Student: One arginine near the start of the target chain seems to have the binder crowded around it. The target is a helix-turn-helix transcriptional regulator from Rhodococcus, perhaps only one domain of it, and the binder is a nanobody. Here are the two sequences.
Target: MAANPRLVDTRELAAILGVHRSTILRGRHTHPLYRKGFKLSGNNSPLKWLRADVDKYLAEQRKAAS
Starting binder: EVQLVESGGGTVQPGGSLRLSCEVSGTISNIYYMGWDRQAPGKQRELVATIFSNGRKIYADSVKGRFAISRDKDKNTVYLEMNNLKPEDTAVYYCDVLVSLDSGGPPSTSWGQGTQVTVSS

The two are predicted to dock like this:
């Protein structure tokens, strides 16, 4: 299945950034991107990120590296 | 509660154009994205276009260059301009939004009733 064009889950985010899921969860409340995660419903709902927020973060990281 | 009213569907010839509208109303505190999905008979629902709160737009490959999504910031209304329509664009088009309510709680998705677009020779 193709990636969701609207939402990114933790597994996909880890793959995009090249980090372990535990890194994302450790920074869940402090990191500029990871803190933007939200749950849609339920106690066990997986974390989601807006794809636009992930894209913006990646663009900002590329500018900072140049 | 969230109410969605889609309009603008209809029947056109190949190469024609249509503009869909979706007015979103209710006790909404924030709109995270607004978008359009479509479903043709016997096919899976397809995400067609999305506009995020920060203005970023994403399109399905099948409609890039032909469809344009836009939003009226003064109204919670999203539009889909569909140009150079093809028979394969025939489907029911649904407005699909992710919003949070004034009452609080987590963001949730909502869909409209759909509007029929038919492209026939």
């Amino acid at each position: 299945m193709a990636a969701n064009p609207r939402l990114v889950d933790t597994r996909e985010l880890a793959a995009i950034l090249g980090v372990h899921r535990s890194t994302i969860l450790r920074g869940r409340h402090t990191h500029p991107l990871y803190r933007k995660g939200f749950k849609l419903s339920g106690n066990n709902s997986p974390l989601k990120w807006l794809r636009a927020d992930v894209d913006k973060y990646l663009a900002e990281q590329r500018k900072a590296a140049s | 509660e969230v109410q969605l009213v889609e309009s603008g569907g209809g029947t056109v010839q190949p190469g024609g154009s249509l503009r869909l509208s979706c007015e979103v109303s209710g006790t909404i505190s924030n709109i995270y994205y607004m978008g359009w999905d479509r479903q043709a008979p016997g096919k899976q629902r397809e995400l067609v276009a999305t506009i995020f709160s920060n203005g970023r737009k994403i399109y399905a490959d099948s409609v890039k260059g032909r469809f344009a999504i836009s939003r009226d910031k003064d109204k919670n209304t999203v539009y889909l301009e569909m140009n150079n329509l093809k028979p394969e664009d025939t489907a029911v088009y649904y407005c699909d939004v992710l919003v949070s309510l004034d009452s609080g709680g987590p963001p949730s998705t909502s869909w409209g009733q759909g509007t029929q677009v038919t492209v026939s020779s």

Tutor: That arginine is the target's Arg6, in a loop. In the starting model the binder's Asp37 forms a salt bridge with it, as does Asp96, while Tyr33, Leu47, Thr50 and Phe52 pack against it. Farther along, binder Leu98 and Pro107 meet the target's Phe38, and Arg56 reaches Ala52 and Asp55. The shapes and the verdicts here are all computed; no experiment stands behind any of them.

Student: Trial 1 puts glutamine in place of Asp96, which has that salt bridge with the target's Arg6. Is the variant an improvement or a regression over the starting design?

Tutor: A predicted improvement, so Gln96 is carried forward. The model swaps the salt bridge for a hydrogen bond to Arg6, and Ala49 loses its backbone hydrogen bond there. Perhaps a second negative charge adds little when Asp37 already pairs with Arg6, but the contacts alone don't explain the gain.

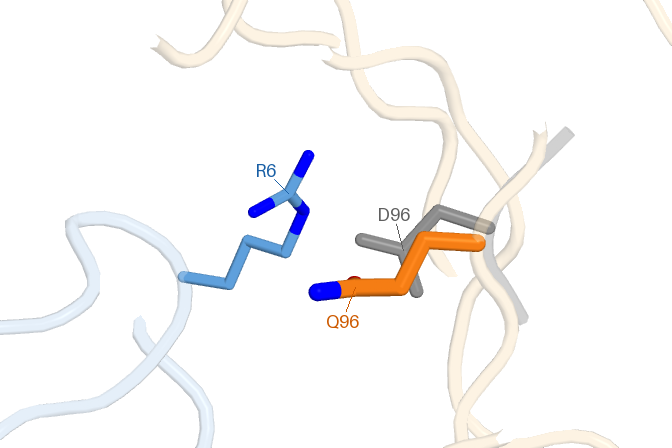
Glutamine in place of Asp96, with the old side chain in gray, the new one in orange and the target's Arg6 in blue. These views use one predicted model apiece and draw its polar contacts as dashes; the text follows the consensus of the predictions, so the two can differ.

Student: Trial 2 makes two changes: glutamate in place of Tyr32 and glycine in place of Tyr33. Tyr32 packs on the target's Leu50; Tyr33 packs on Arg6 and hydrogen-bonds to Asn4. Does the pair show enhanced affinity over the best design so far?

Tutor: No, the predicted affinity is greatly diminished, and both tyrosines stay. The variant's modelled placement can't be trusted, so there are no new contacts to read. Two aromatic rings disappear at once, which probably costs packing, but this trial can't say which loss matters more.

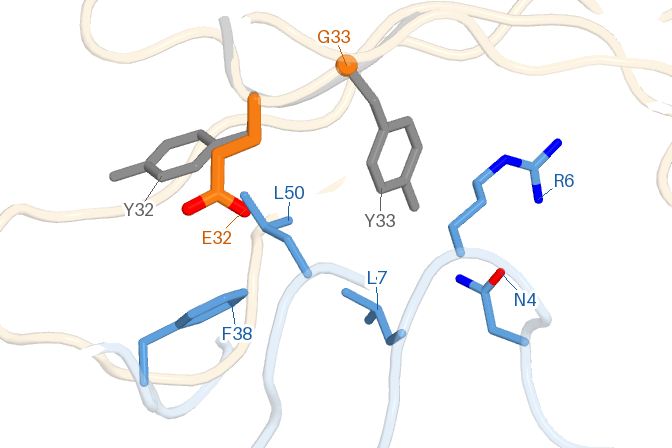
Glutamate in place of Tyr32 and glycine in place of Tyr33, laid onto the earlier design's pose, near the target's Asn4, Arg6, Leu7, Phe38 and Leu50.

Student: Trial 3 changes only one of them, with leucine in place of Tyr33. Would it outcompete the best design so far for the target?

Tutor: No, by prediction it would lose heavily, so Tyr33 remains. The model gives no dependable position for Leu33. Leucine is greasy but has no polar group to replace the tyrosine's hydrogen bond to Asn4, a likely part of the cost.

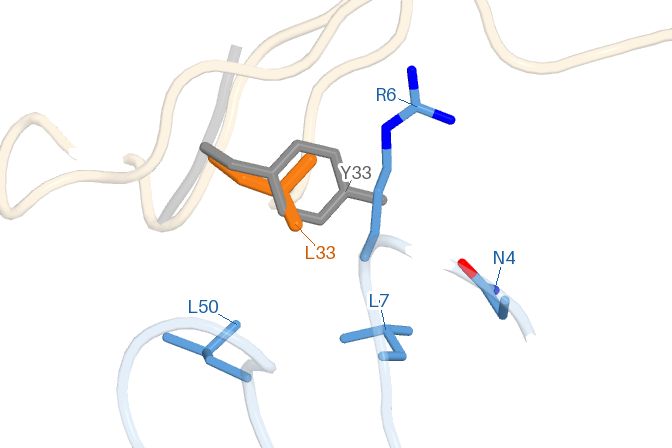
Leucine in place of Tyr33, with the target's Asn4, Arg6, Leu7 and Leu50.

Student: Trial 4 tries threonine in place of Tyr33, which brings back a hydroxyl. Would that hurt how the binder sticks to Asn4 and Arg6?

Tutor: Yes, it's predicted to hurt, plainly though less severely than leucine, and Tyr33 is kept. The new contacts are again too uncertain to describe. Threonine is polar but small, so it probably can't cover Arg6 as a tyrosine ring does.

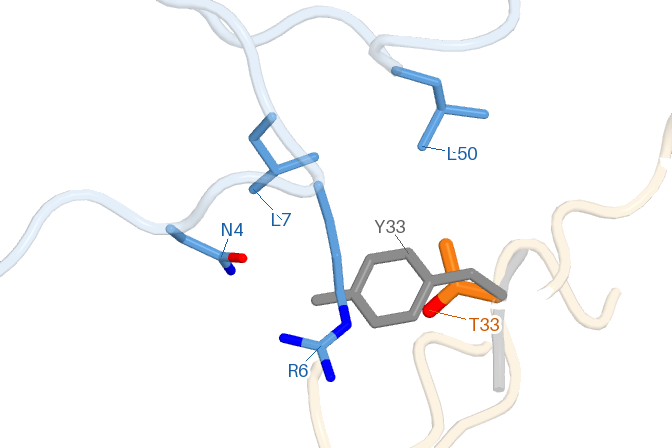
Threonine in place of Tyr33, beside the target's Asn4, Arg6, Leu7 and Leu50.

Student: Trial 5 puts asparagine in place of Tyr33, giving up the same two contacts. Is predicted binding worse or better?

Tutor: Much worse, and Tyr33 stays. No reliable pose emerges here either. Asparagine can hydrogen-bond but has no ring, so the inference is that this spot wants an aromatic surface and a polar group together.

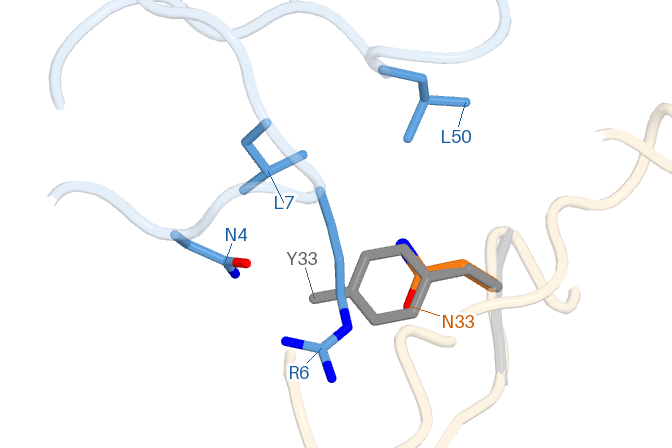
Asparagine in place of Tyr33, laid onto the earlier design's pose, with the target's Asn4, Arg6, Leu7 and Leu50.

Student: Trial 6 moves to the third loop, with tyrosine in place of Leu98, which packs on the target's Phe38. Is that an improvement or a regression over the best design so far?

Tutor: A large predicted regression, so Leu98 stays. Where Tyr98 would settle is unclear in the model. Tyrosine is bulkier and carries a hydroxyl, and either could sit badly in a greasy contact.

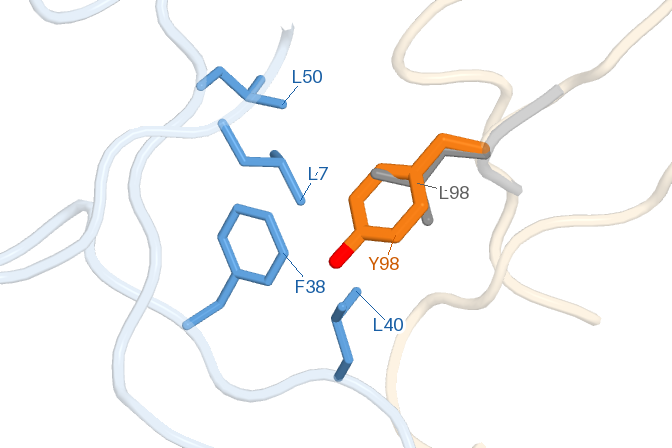
Tyrosine in place of Leu98, laid onto the earlier design's pose, near the target's Leu7, Phe38, Leu40 and Leu50.

Student: Trial 7 returns to position 96, with tyrosine in place of Gln96 and its hydrogen bond to Arg6. Does this variant show enhanced affinity?

Tutor: No, its predicted affinity is diminished, and Gln96 is retained. Tyr96 packs on Arg6 without the hydrogen bond, while Tyr33 gains contact with the target's Leu50. The added packing doesn't seem to repay the lost polar contact.

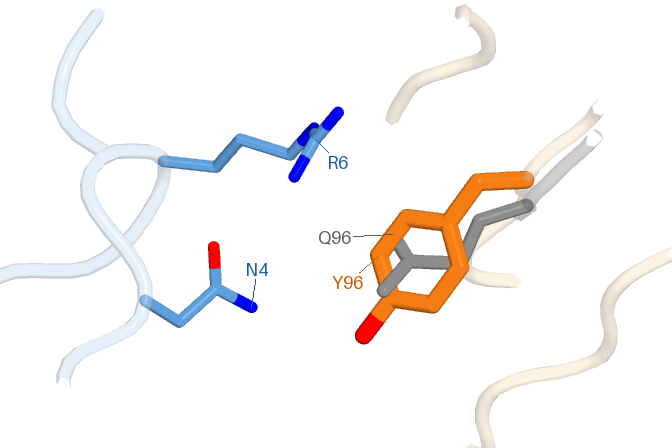
Tyrosine in place of Gln96, with the target's Asn4 and Arg6.

Student: Trial 8 puts aspartate in place of Leu98, the residue resting on Phe38. Would it outcompete the best design so far?

Tutor: Plausibly not; the prediction has it losing by a wide margin, so Leu98 holds its place. The model offers no trustworthy contacts for Asp98. A negative charge facing an aromatic, greasy side chain is a likely mismatch.

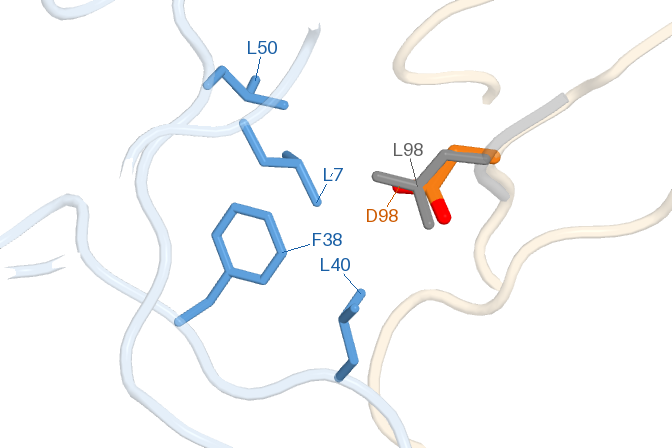
Aspartate in place of Leu98, laid onto the earlier design's pose, with the target's Leu7, Phe38, Leu40 and Leu50.

Student: Trial 9 is histidine in place of Phe52, which packs on the target's Arg6, Leu50 and Ala52. Would that hurt?

Tutor: Yes, a plain loss is predicted, and Phe52 stays. His52 has no well-defined placement. It keeps an aromatic ring, but a smaller and more polar one, probably less suited to Leu50 and Ala52.

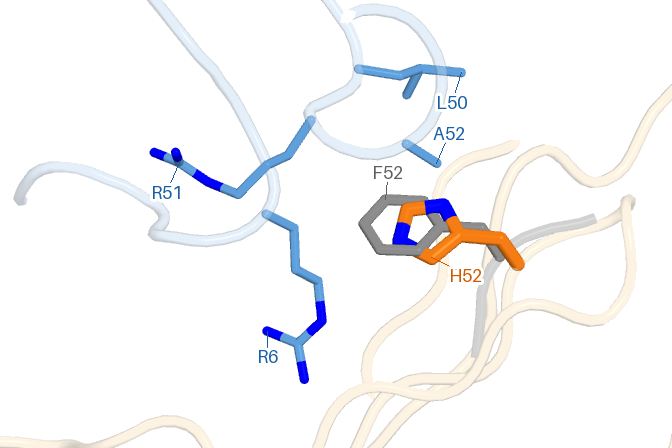
Histidine in place of Phe52, beside the target's Arg6, Leu50, Arg51 and Ala52.

Student: Trial 10 keeps that position greasy, with valine in place of Phe52. Is predicted binding worse or better?

Tutor: Worse, again plainly, so Phe52 is kept. The valine's contacts can't be read with confidence. It is greasy but much smaller, so it likely covers less of the three target residues that phenylalanine touches.

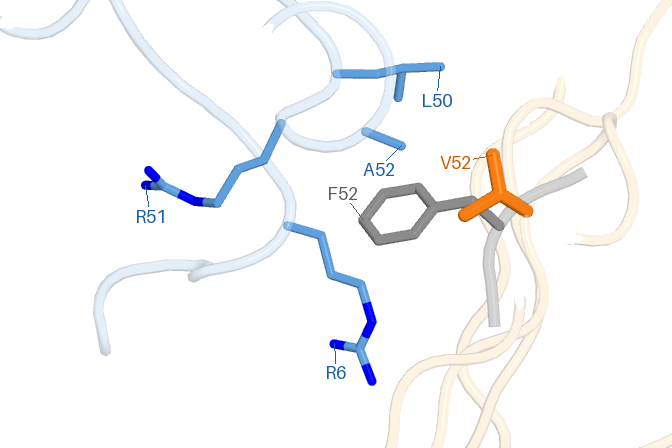
Valine in place of Phe52, with the target's Arg6, Leu50, Arg51 and Ala52.

Student: Trial 11 puts aspartate in place of Thr50, which packs on Arg6 and hydrogen-bonds to it. A negative charge beside an arginine sounds attractive. Is it an improvement or a regression?

Tutor: A regression, and a large one by prediction; Thr50 remains. The model doesn't place Asp50 reliably, so the contacts can't explain the result. Opposite charge alone evidently isn't enough to earn a good prediction here.

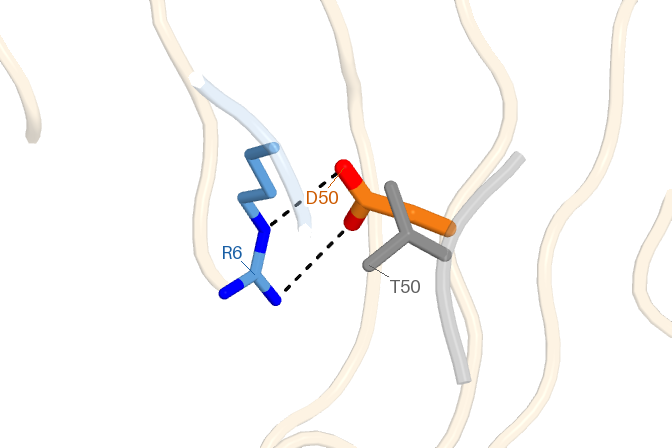
Aspartate in place of Thr50, near the target's Arg6.

Student: Trial 12 makes two changes in the third loop: aspartate in place of Gly104, which has no steady target contact, and arginine in place of Pro106, which packs on the target's Leu40 and Ser41. Does the pair show enhanced affinity?

Tutor: Yes, enhanced in the prediction, so both changes carry forward. Arg106 touches Lys39 as well as Leu40 and Ser41, and Tyr32 now packs on Phe38. The longer side chain may help by covering more surface, despite lying near the like charge of Lys39. Asp104 still makes no steady contact, but the two were never separated, so neither gets sole credit.

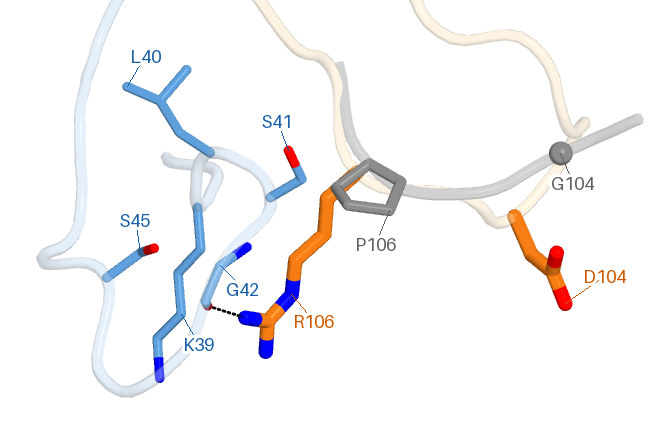
Arginine in place of Pro106 and aspartate in place of Gly104, with the target's Lys39, Leu40, Ser41, Gly42 and Ser45.

Student: Trial 13 puts tryptophan in place of Gln96, which in this newer model only grazes Arg6. Would it outcompete the best design so far?

Tutor: No, plausibly it would lose, with a steep predicted drop, so Gln96 stays. Trp96 gets no dependable pose. As with tyrosine, a large ring seems a poor substitute for a smaller polar side chain.

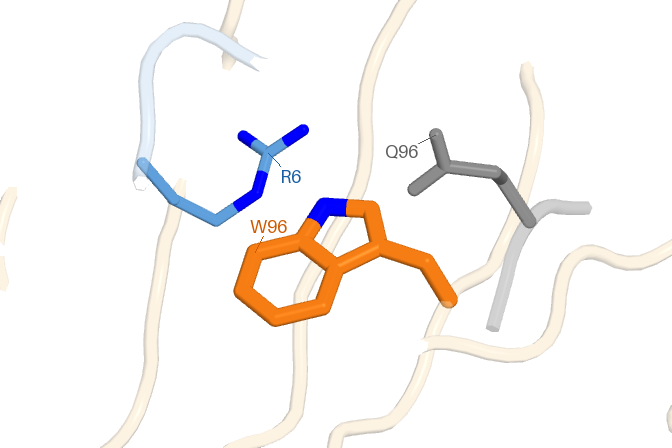
Tryptophan in place of Gln96, beside the target's Arg6.

Student: Trial 14 is leucine in place of Phe52, with its contacts to Arg6, Leu50 and Ala52. Would this hurt how the binder sticks?

Tutor: Yes, it's predicted to hurt badly, and Phe52 stays. Leu52 meets Arg6 and Arg51 but not Leu50 or Ala52. Around it, Asn54 gains Ala52 and Asp55, but Tyr32 loses Phe38, Tyr33 loses its hydrogen bond to Asn4, and Arg56 leaves Ala52 and nears the like charge of Arg51. Losing the aromatic ring probably matters, though size doesn't explain why leucine fares worse than valine.

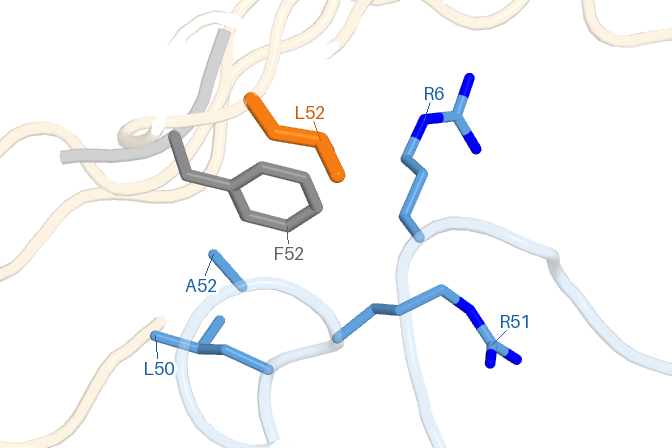
Leucine in place of Phe52, with the target's Arg6, Leu50, Arg51 and Ala52.

Student: Trial 15 puts glycine in place of Arg56, which packs on Ala52 and Asp55 and forms a salt bridge with Asp55. Is predicted binding worse or better?

Tutor: Better, by a large margin, so Gly56 is carried forward. The salt bridge goes, and Gly56 itself has only a faint contact with Ala52. Meanwhile the binder's Asn54 packs on Ala52 and hydrogen-bonds to that residue's backbone and to Asp53. The small glycine may leave room for Asn54.

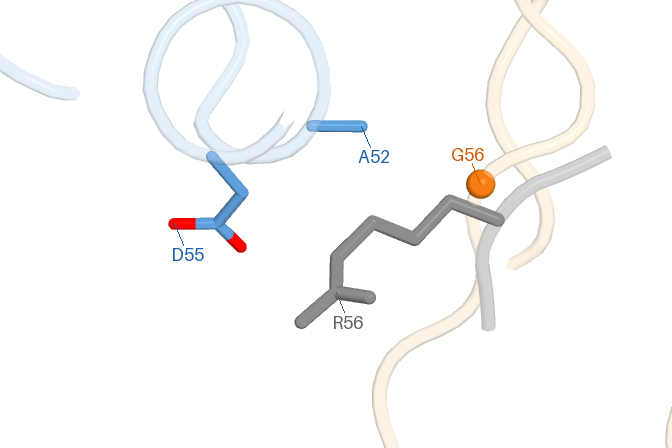
Glycine in place of Arg56, near the target's Ala52 and Asp55.

Student: Trial 16 tries phenylalanine in place of Leu98, which now packs on both Phe38 and Leu40. Is it an improvement or a regression?

Tutor: A plain predicted regression, so Leu98 stays. Phe98 keeps both contacts and adds Leu50, Tyr33 also reaches Leu50, and Arg106 hydrogen-bonds to Ser41's backbone while moving away from Lys39. But Gln96 loses its hydrogen bond to Arg6, and Pro107 loses a backbone one with Ser41. The bulkier ring may disturb its neighbors more than its own packing repays.

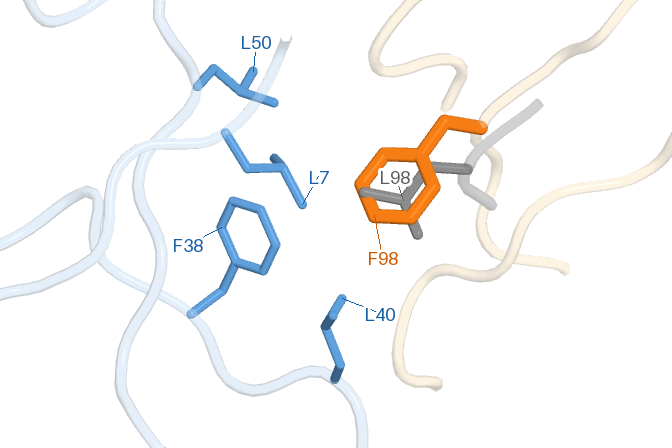
Phenylalanine in place of Leu98, with the target's Leu7, Phe38, Leu40 and Leu50.

Student: Trial 17 goes to the other extreme of size, with tryptophan in place of Gly56 and its faint touch on Ala52. Does it show enhanced affinity?

Tutor: No, predicted affinity is much diminished, and Gly56 stays. Trp56 packs on Ala52, Asp55 and Lys56 of the target, yet Asn54 loses all its contacts with Ala52 and Asp53. That fits the idea that bulk here crowds Asn54 out.

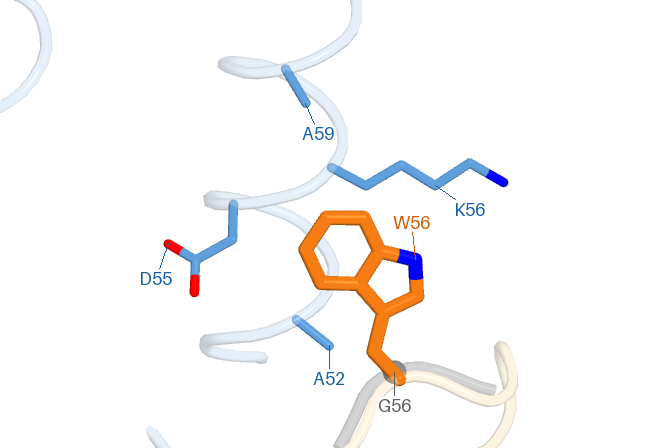
Tryptophan in place of Gly56, beside the target's Ala52, Asp55, Lys56 and Ala59.

Student: Trial 18 puts arginine in place of Phe52, still packed on Arg6, Leu50 and Ala52. Would it outcompete the best design so far?

Tutor: No, the prediction has it losing by a long way, and Phe52 is kept. Arg52 has no pose worth reading. A positive charge close to the target's Arg6 and Arg51 is probably unwelcome.

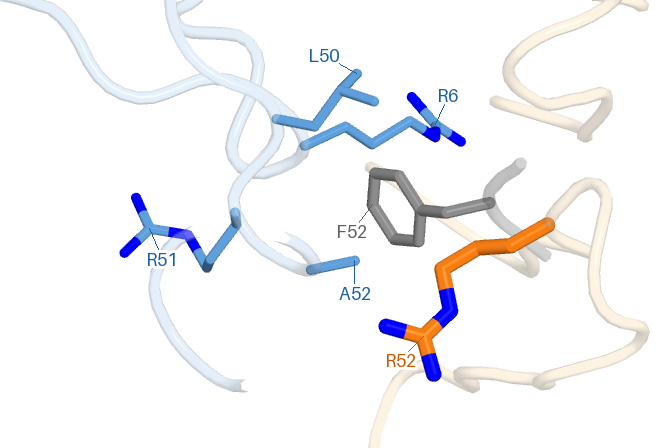
Arginine in place of Phe52, with the target's Arg6, Leu50, Arg51 and Ala52.

Student: Which design stands as the overall best, then?

Tutor: The one from trial 15, carrying Gln96, Asp104, Arg106 and Gly56. It is predicted to be far better than the start, with a confidently modelled interface.
Best design: EVQLVESGGGTVQPGGSLRLSCEVSGTISNIYYMGWDRQAPGKQRELVATIFSNGGKIYADSVKGRFAISRDKDKNTVYLEMNNLKPEDTAVYYCQVLVSLDSDGRPSTSWGQGTQVTVSS

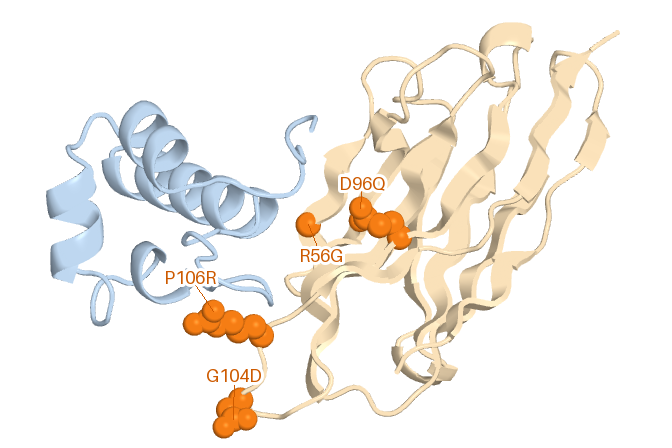
The whole complex of the best design, target in pale blue and binder in pale orange, with the side chains that differ from the start as orange spheres.

Student: So what does this target want from a binder?

Tutor: The predictions favor surrounding the target's Arg6 with varied chemistry: Asp37 for charge, Gln96 and Thr50 for polar contact, and Tyr33 for a ring with a polar group. Large rings at 96 and aspartate at 50 are best avoided. Phe52 should stay a large, greasy aromatic, since smaller, more polar or charged replacements all fare worse. Leu98 suits Phe38 and Leu40 as a compact greasy residue; aromatic rings and negative charge there are disfavored. Position 56 favors glycine, leaving Asn54 to hold Ala52 and Asp53, even at the price of a salt bridge. Arg106 adds reach over Lys39, Leu40 and Ser41, but its benefit remains tied to Asp104. Tyr32 looks useful against Phe38 and Leu50, though it was never changed alone, and Asp37 and Leu47 were never tested, so their value is inferred only from their contacts.